User: The target is the damage-inducible protein DinB, possibly just one domain of it, and the binder is an 86-residue minibinder.

Target sequence: MKTESVATSQELFISTEAMLAHWQGHRNLTRRTIELFPEDKLFDYSIGGMRPFAQLVMEMIDIALPGVEGLASGKWEKVEEFDHTKSMPSTKAGLLELWDKVTKVIDETWPRITSERFQQVEVAFGQYENSNYATLLYFVDNEIHHRGQGYVYLRSLGIEPPFFWER

Starting binder: LKGMNAEEIKEAIEEGEEPDNFEDNLALLSEVVDAMQDAELSDDEIEEVLDVFREKQGLSKYQVVAIALFDENAAKVVLRVYFGIR

The two are predicted to dock like this:
Amino acid sequence: MKTESVATSQELFISTEAMLAHWQGHRNLTRRTIELFPEDKLFDYSIGGMRPFAQLVMEMIDIALPGVEGLASGKWEKVEEFDHTKSMPSTKAGLLELWDKVTKVIDETWPRITSERFQQVEVAFGQYENSNYATLLYFVDNEIHHRGQGYVYLRSLGIEPPFFWER
Amino acid sequence: LKGMNAEEIKEAIEEGEEPDNFEDNLALLSEVVDAMQDAELSDDEIEEVLDVFREKQGLSKYQVVAIALFDENAAKVVLRVYFGIR
């Protein structure tokens, strides 16, 4: 008797819509994390030689913005080390506004990223050969990692960060 | 920058002061885009001018896009030329 078709051991499957919801859920949590920083601490506070949280946020943006377009079009700009500060708004309000504009660009670009696109192997940013779904996972992993640094900063300032599971 | 052709605009960027913050980069980008539209530059010429702006400022294409998102007119131009969005 063949029972493998009803077994729960099959690999999990995720739709492109669920991938977007996962990423945007994390982005919403990151936005709420940014909101909690006092104005000056967002730009100037860090621990242990790490970067201030505003600079970590700009790294997330500088990955997400070219990243979503690269996933959609296959056009990947080579990325060398670059200075995030020249494209970083000078206020918390400006940084949150930029975050929201990037959220909108992700939403508007996403329909061009088909399931077939996610299965293709490309050289992201001219350096990182991966399937496009693995590249997207990296965008999310990078954001989660650096948001974790932001949580430590907030705690050290006596501020309770959002519950990490509420996204 | 009004009345300049593509080469004159590129030269003005090269000879000008280098902004060192977001808000001044946005102001310069907006002025450059207005000048390019006044000059009715082709998309290839626009890309050349934007590349001069970007290289002078030490920005990636996507950092230019991020700045441009704060000016609706500049965003339309930069997204079209750098992202191919129409």
């Amino acid at each position: 008797m063949k029972t493998e078709s009803v077994a729960t051991s099959q690999e999990l499957f995720i739709s492109t819509e669920a991938m977007l919801a996962h990423w945007q859920g994390h982005r919403n949590l990151t936005r709420r994390t940014i909101e909690l920083f006092p104005e000056d601490k967002l730009f100037d506070y860090s621990i242990g030689g790490m970067r201030p949280f505003a600079q970590l946020v700009m790294e997330m943006i500088d990955i997400a913005l070219p990243g979503v377009e690269g996933l959609a079009s296959g056009k990947w700009e080579k990325v060398e080390e670059f200075d995030h500060t020249k494209s970083m708004p000078s206020t918390k309000a400006g940084l949150l506004e930029l975050w929201d504009k990037v959220t909108k660009v992700i939403d508007e670009t996403w329909p061009r990223i088909t399931s077939e696109r996610f299965q293709q192997v490309e050289v992201a940013f001219g350096q990182y050969e991966n399937s496009n779904y693995a590249t997207l996972l990296y965008f999310v992993d990078n954001e989660i990692h650096h948001r974790g640094q932001g949580y430590v900063y907030l705690r050290s300032l006596g501020i309770e960060p959002p519950f990490f599971w509420e996204r | 920058l009004k009345g300049m052709n593509a080469e004159e605009i590129k030269e003005a960027i090269e000879e000008g002061e280098e902004p060192d913050n977001f808000e001044d980069n946005l102001a310069l980008l907006s002025e450059v885009v207005d000048a390019m539209q006044d000059a009715e530059l082709s998309d290839d010429e626009i890309e050349e001018v934007l590349d001069v702006f970007r290289e002078k400022q030490g920005l990636s294409k996507y950092q230019v896009v991020a700045i441009a998102l704060f000016d609706e007119n500049a965003a339309k131009v930069v997204l079209r030329v750098y992202f191919g969005i129409r």

Where does it sit?

Model: Against target helices carrying L65, L98 and K101, and the stretch from F82 to S90. All structures and binding effects here are computed, and only experiments could confirm them.

User: What does F22Y+Q57L+L69F do? Binder F22 rests on target S87, M88 and P89, Q57's backbone hydrogen-bonds to target K86, and L69 contacts target K101 and V105.

Model: This variant ranks far lower than the start. Those contacts persist and F69 adds target L65 and L98, so the contacts explain little, and no single mutation can be blamed.

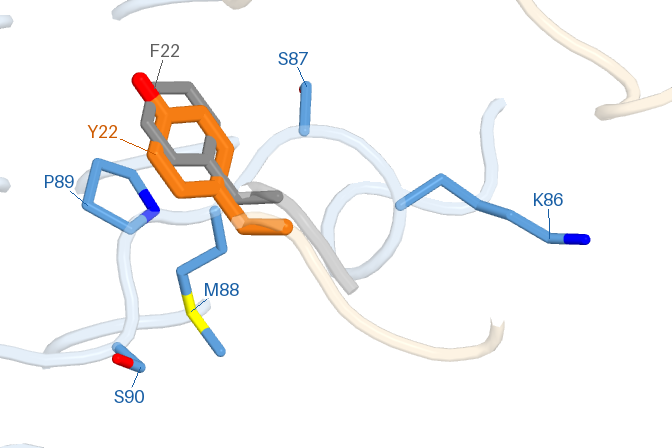
F22Y beside target K86 through S90, with the old side chain gray, the new one orange and target residues blue. Dashes in these pictures mark polar contacts in a single prediction; some don't hold up in repeat predictions, and the text doesn't count them.

User: And Q57N, shortening the residue bonded to target K86?

Model: Predicted binding is improved, making this the parent for further mutations. N57 only grazes target K86, and binder V65 leaves target L65, so the reason is unclear.

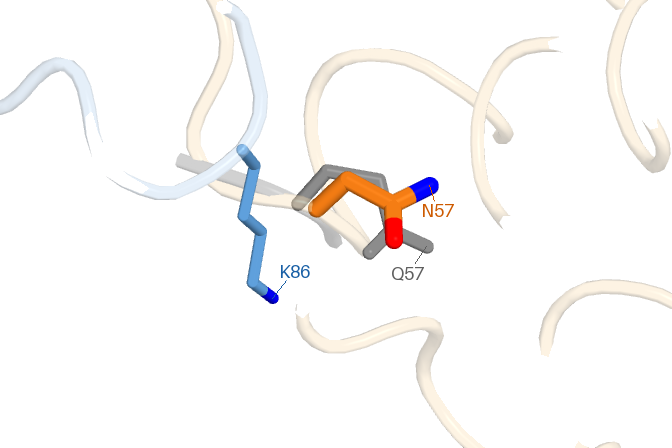
Q57N beside target K86.

User: Binder I67, in helix 4, leans on target S87. What about I67Y?

Model: It ranks level with the parent, which stays. Tyrosine keeps that contact and hydrogen-bonds to target K86's backbone, perhaps gaining only what it loses by shedding water.

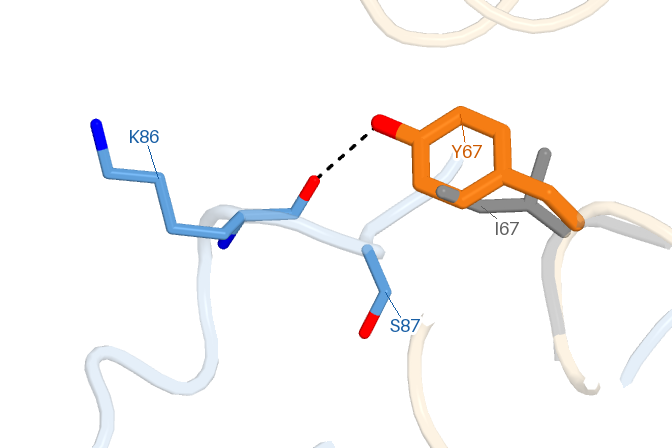
I67Y near target K86 and S87.

User: How about L69M, where leucine touches target K101 and V105?

Model: Predicted binding is essentially unchanged, so leucine stays. Methionine trades target V105 for L65 and retains the backbone hydrogen bond to K101, apparently an even exchange of hydrophobic contacts.

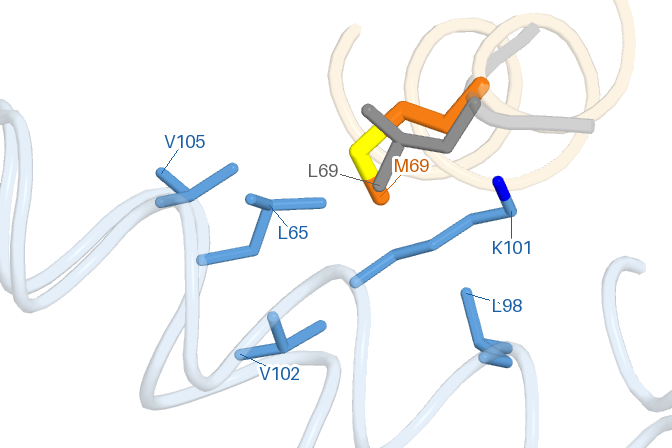
L69M among target L65, L98, K101, V102 and V105.

User: What of F22I+F70E? F22 lies on target S87 through P89, and F70 on target E97, L98 and K101.

Model: The variant ranks far lower, with no reliable placement on the target. Removing both rings plausibly costs much packing, and glutamate may repel target E97, but these effects cannot be separated.

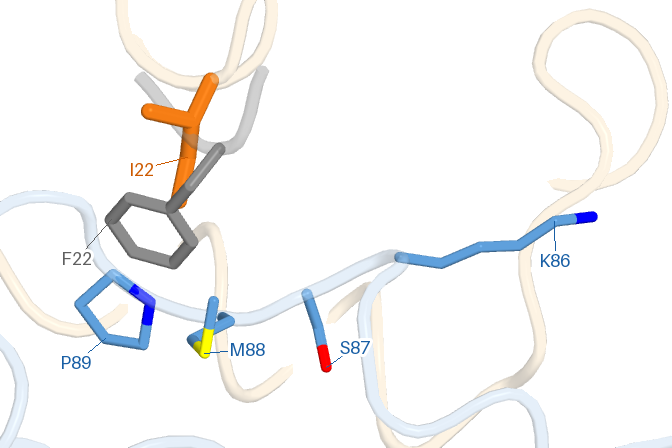
F22I with target K86, S87, M88 and P89.

User: Consider L79K+F83M+I85L, in and after helix 5. L79 has no stable contact, F83 grazes target E69, and I85 brushes target E69 and R112.

Model: This is predicted to bind better and becomes the parent. K79 forms a salt bridge with target E108. M83 lies against target E69 and V105, its backbone hydrogen-bonding to R112, while L85 makes only light contact. Flexible methionine may settle more easily than a ring, though credit belongs to the trio.

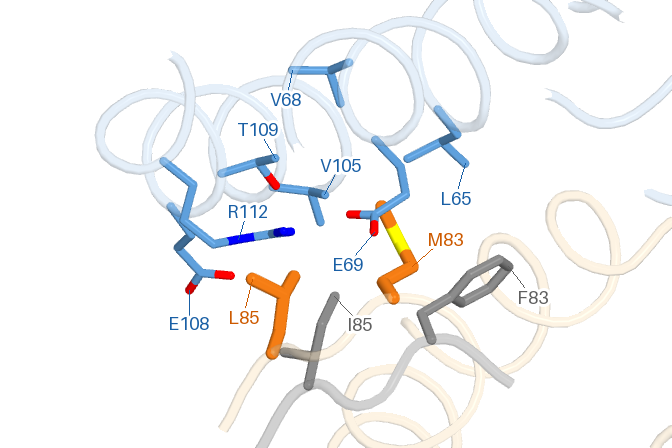
F83M+I85L near target E69, V105, E108 and R112.

User: What happens with L59F+Y62F+A66E? L59 touches target K86, Y62 covers target L65, P66 and E77, and A66 skims target L65 and L98.

Model: The ranking hardly moves, and the parent stays. Both phenylalanines preserve the packing, suggesting Y62's hydroxyl is dispensable. E66 gains packing and a hydrogen bond to target S87, possibly offset by the like charge of nearby target D62.

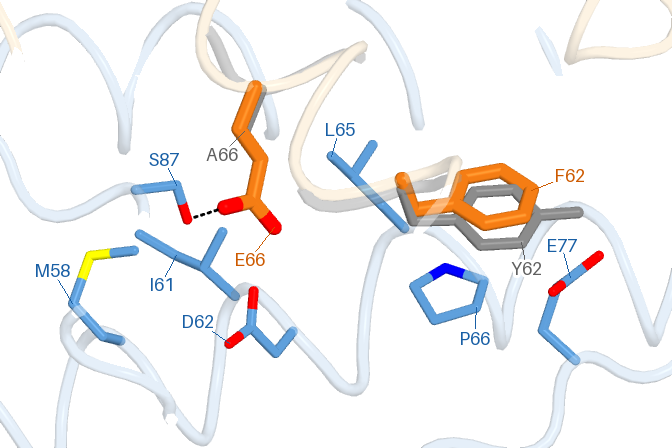
Y62F+A66E near target D62, L65, P66, E77 and S87.

User: And E11Q, at a helix 1 position without lasting target contact?

Model: Predicted binding is unchanged, and the mutation is set aside. Glutamine also makes no lasting contact, so the charge probably matters little.

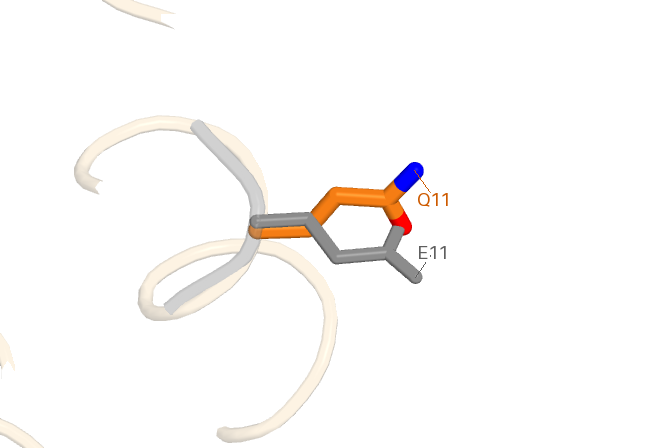
E11Q, with no target residue close enough to draw.

User: What about E11Q+P19L? P19, in a loop, has no regular target contact either.

Model: The pair ranks higher and becomes the parent. Since E11Q alone was neutral, P19L is the likely contributor. Leucine only brushes target K86, so the benefit may come from freeing the backbone from proline's ring.

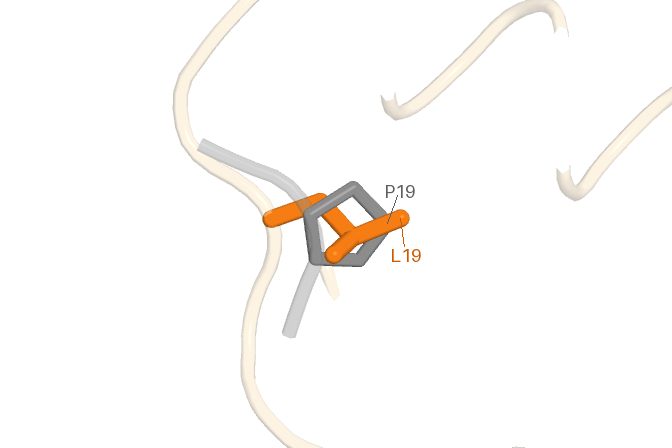
P19L, with no target residue close enough to draw.

User: F70 now nestles among target P89, E97, L98 and K101. How does F70H fare?

Model: Predicted binding is sharply reduced. Histidine hydrogen-bonds to target G94's backbone but packs only against L98, and binder L69 loses its bond to target K101. A smaller, polar ring seems a poor substitute in this hydrophobic niche.

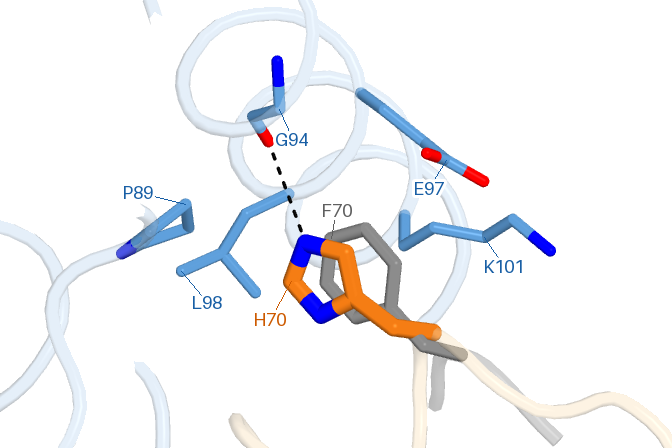
F70H among target P89, G94, E97, L98 and K101.

User: What about L59Y+Y62S+L69D? L59 meets target K86, Y62 spans target L65, P66, E69 and E77, and L69 touches target K101 and V105.

Model: It is predicted to bind much worse. Y59 gains a hydrogen bond to target K86's backbone, but S62 loses target E69 and E77, and D69 loses target V105. Replacing two large side chains with small polar ones probably strips away packing, though neither is tested alone.

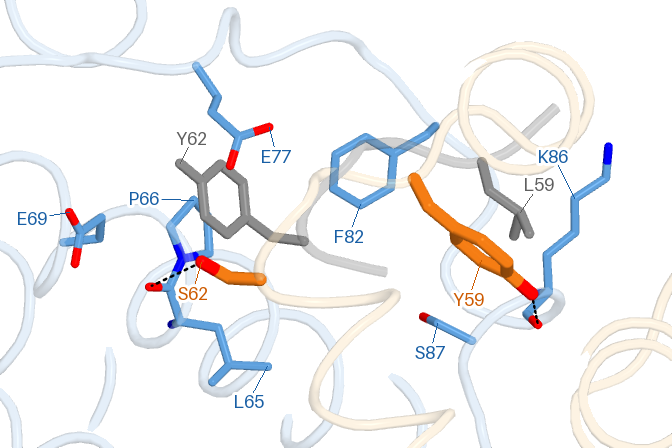
Y62S+L59Y near target L65, P66, E69, E77, K86 and S87.

User: And D38E+K79L? D38 makes no consistent contact, while K79 pairs with target E108.

Model: It ranks about the same, so the parent stands. Neither new residue holds a target contact. The lost salt bridge therefore seems to contribute little, perhaps because water competes for both charges.

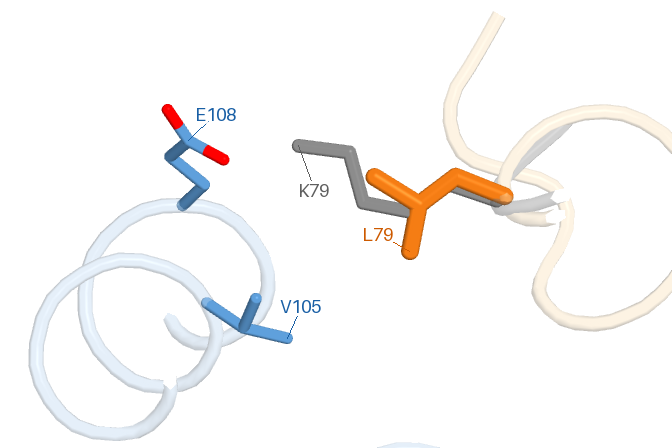
K79L near target V105 and E108.

User: What does Y62V do, replacing the ring across target L65, P66, E69 and E77?

Model: The variant ranks lower. Valine contacts only target D62 and P66, and binder K61 loses its salt bridge to target E77. It is probably too short to span the patch.

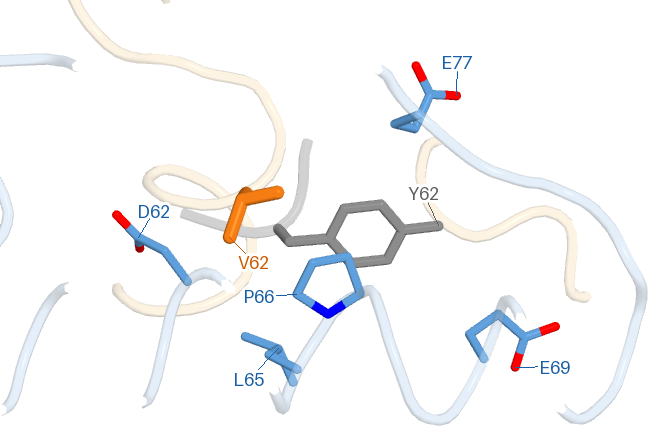
Y62V near target D62, L65, P66, E69 and E77.

User: And Y62I, putting a slightly longer chain on that same patch?

Model: Predicted binding is reduced. Isoleucine reaches target P66 and E77 but misses L65 and E69, and binder K61's salt bridge disappears. A broad, flat ring appears to matter beyond hydrophobicity alone.

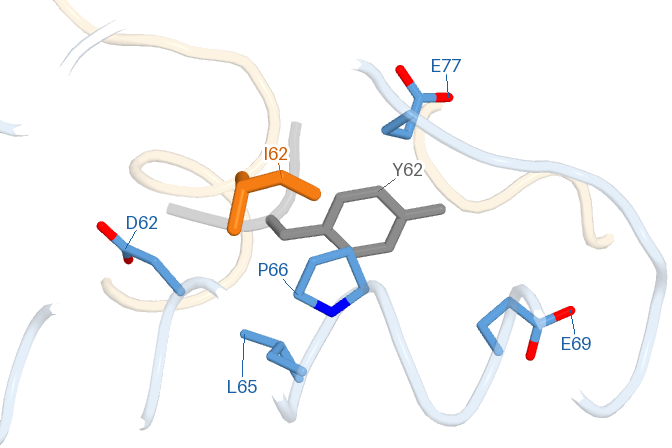
Y62I near target D62, L65, P66, E69 and E77.

User: S60, in the loop before helix 4, touches target F82. What about S60V?

Model: It is predicted to bind worse. Valine still meets target F82, but hydrogen bonds from binder F22 to target K86 and binder Q63 to target D62 vanish. Its branched side chain may shift the loop and helix.

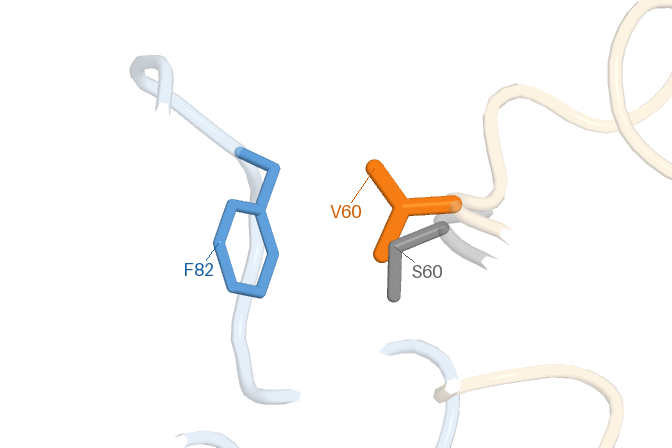
S60V beside target F82.

User: How does D20K+Y62R+L69M fare? D20 grazes target K86, Y62 covers the patch around target P66, and L69 contacts target K101 and V105.

Model: It ranks far below the parent. K20 still grazes target K86, and M69 swaps target V105 for L65. R62 touches target P66 and E77, with a backbone bond to E77, but loses L65 and E69. L69M was tolerated earlier, so suspicion falls on the missing ring or on lysine's charge near target K86.

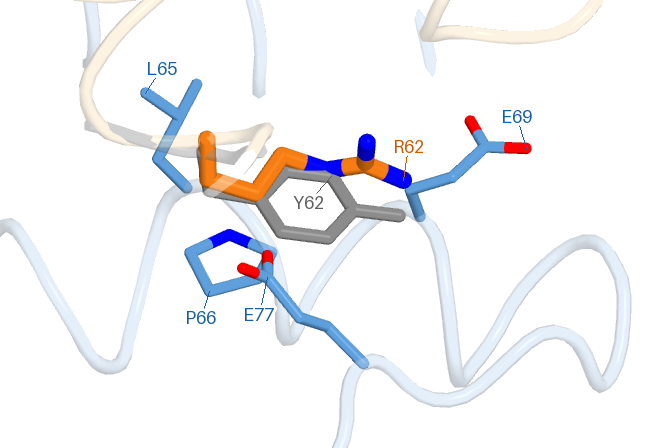
Y62R near target L65, P66, E69 and E77.

User: Which design is best overall?

Model: The one carrying E11Q+P19L+Q57N+L79K+F83M+I85L. It is predicted to bind far better than the start, with a confidently modelled interface.

Final binder: LKGMNAEEIKQAIEEGEELDNFEDNLALLSEVVDAMQDAELSDDEIEEVLDVFREKNGLSKYQVVAIALFDENAAKVVKRVYMGLR

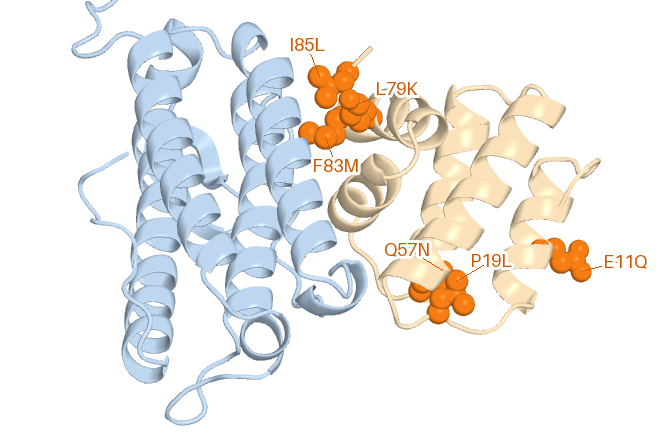
The final complex, with the target pale blue, the binder pale orange and side chains differing from the start as orange spheres.

User: What does this target want from a binder?

Model: The predictions favor broad hydrophobic contact from helix 4: phenylalanine at binder position 70 against target L98 and K101, an aromatic ring at 62 across target L65 and P66, and leucine or methionine at 69. Binder F22 covers target S87 through P89, though its role is never isolated. Around this core, binder E18 pairs with target K86, K61 with target E77, and E23 hydrogen-bonds to target S90.

At the binder's edges, they favor asparagine at 57, serine at 60, probably leucine at 19, and the helix 5 trio containing M83, whose K79 appears optional. They argue against polar replacements at 70, nonaromatic residues at 62, valine at 60, and giving up packing for an extra hydrogen bond.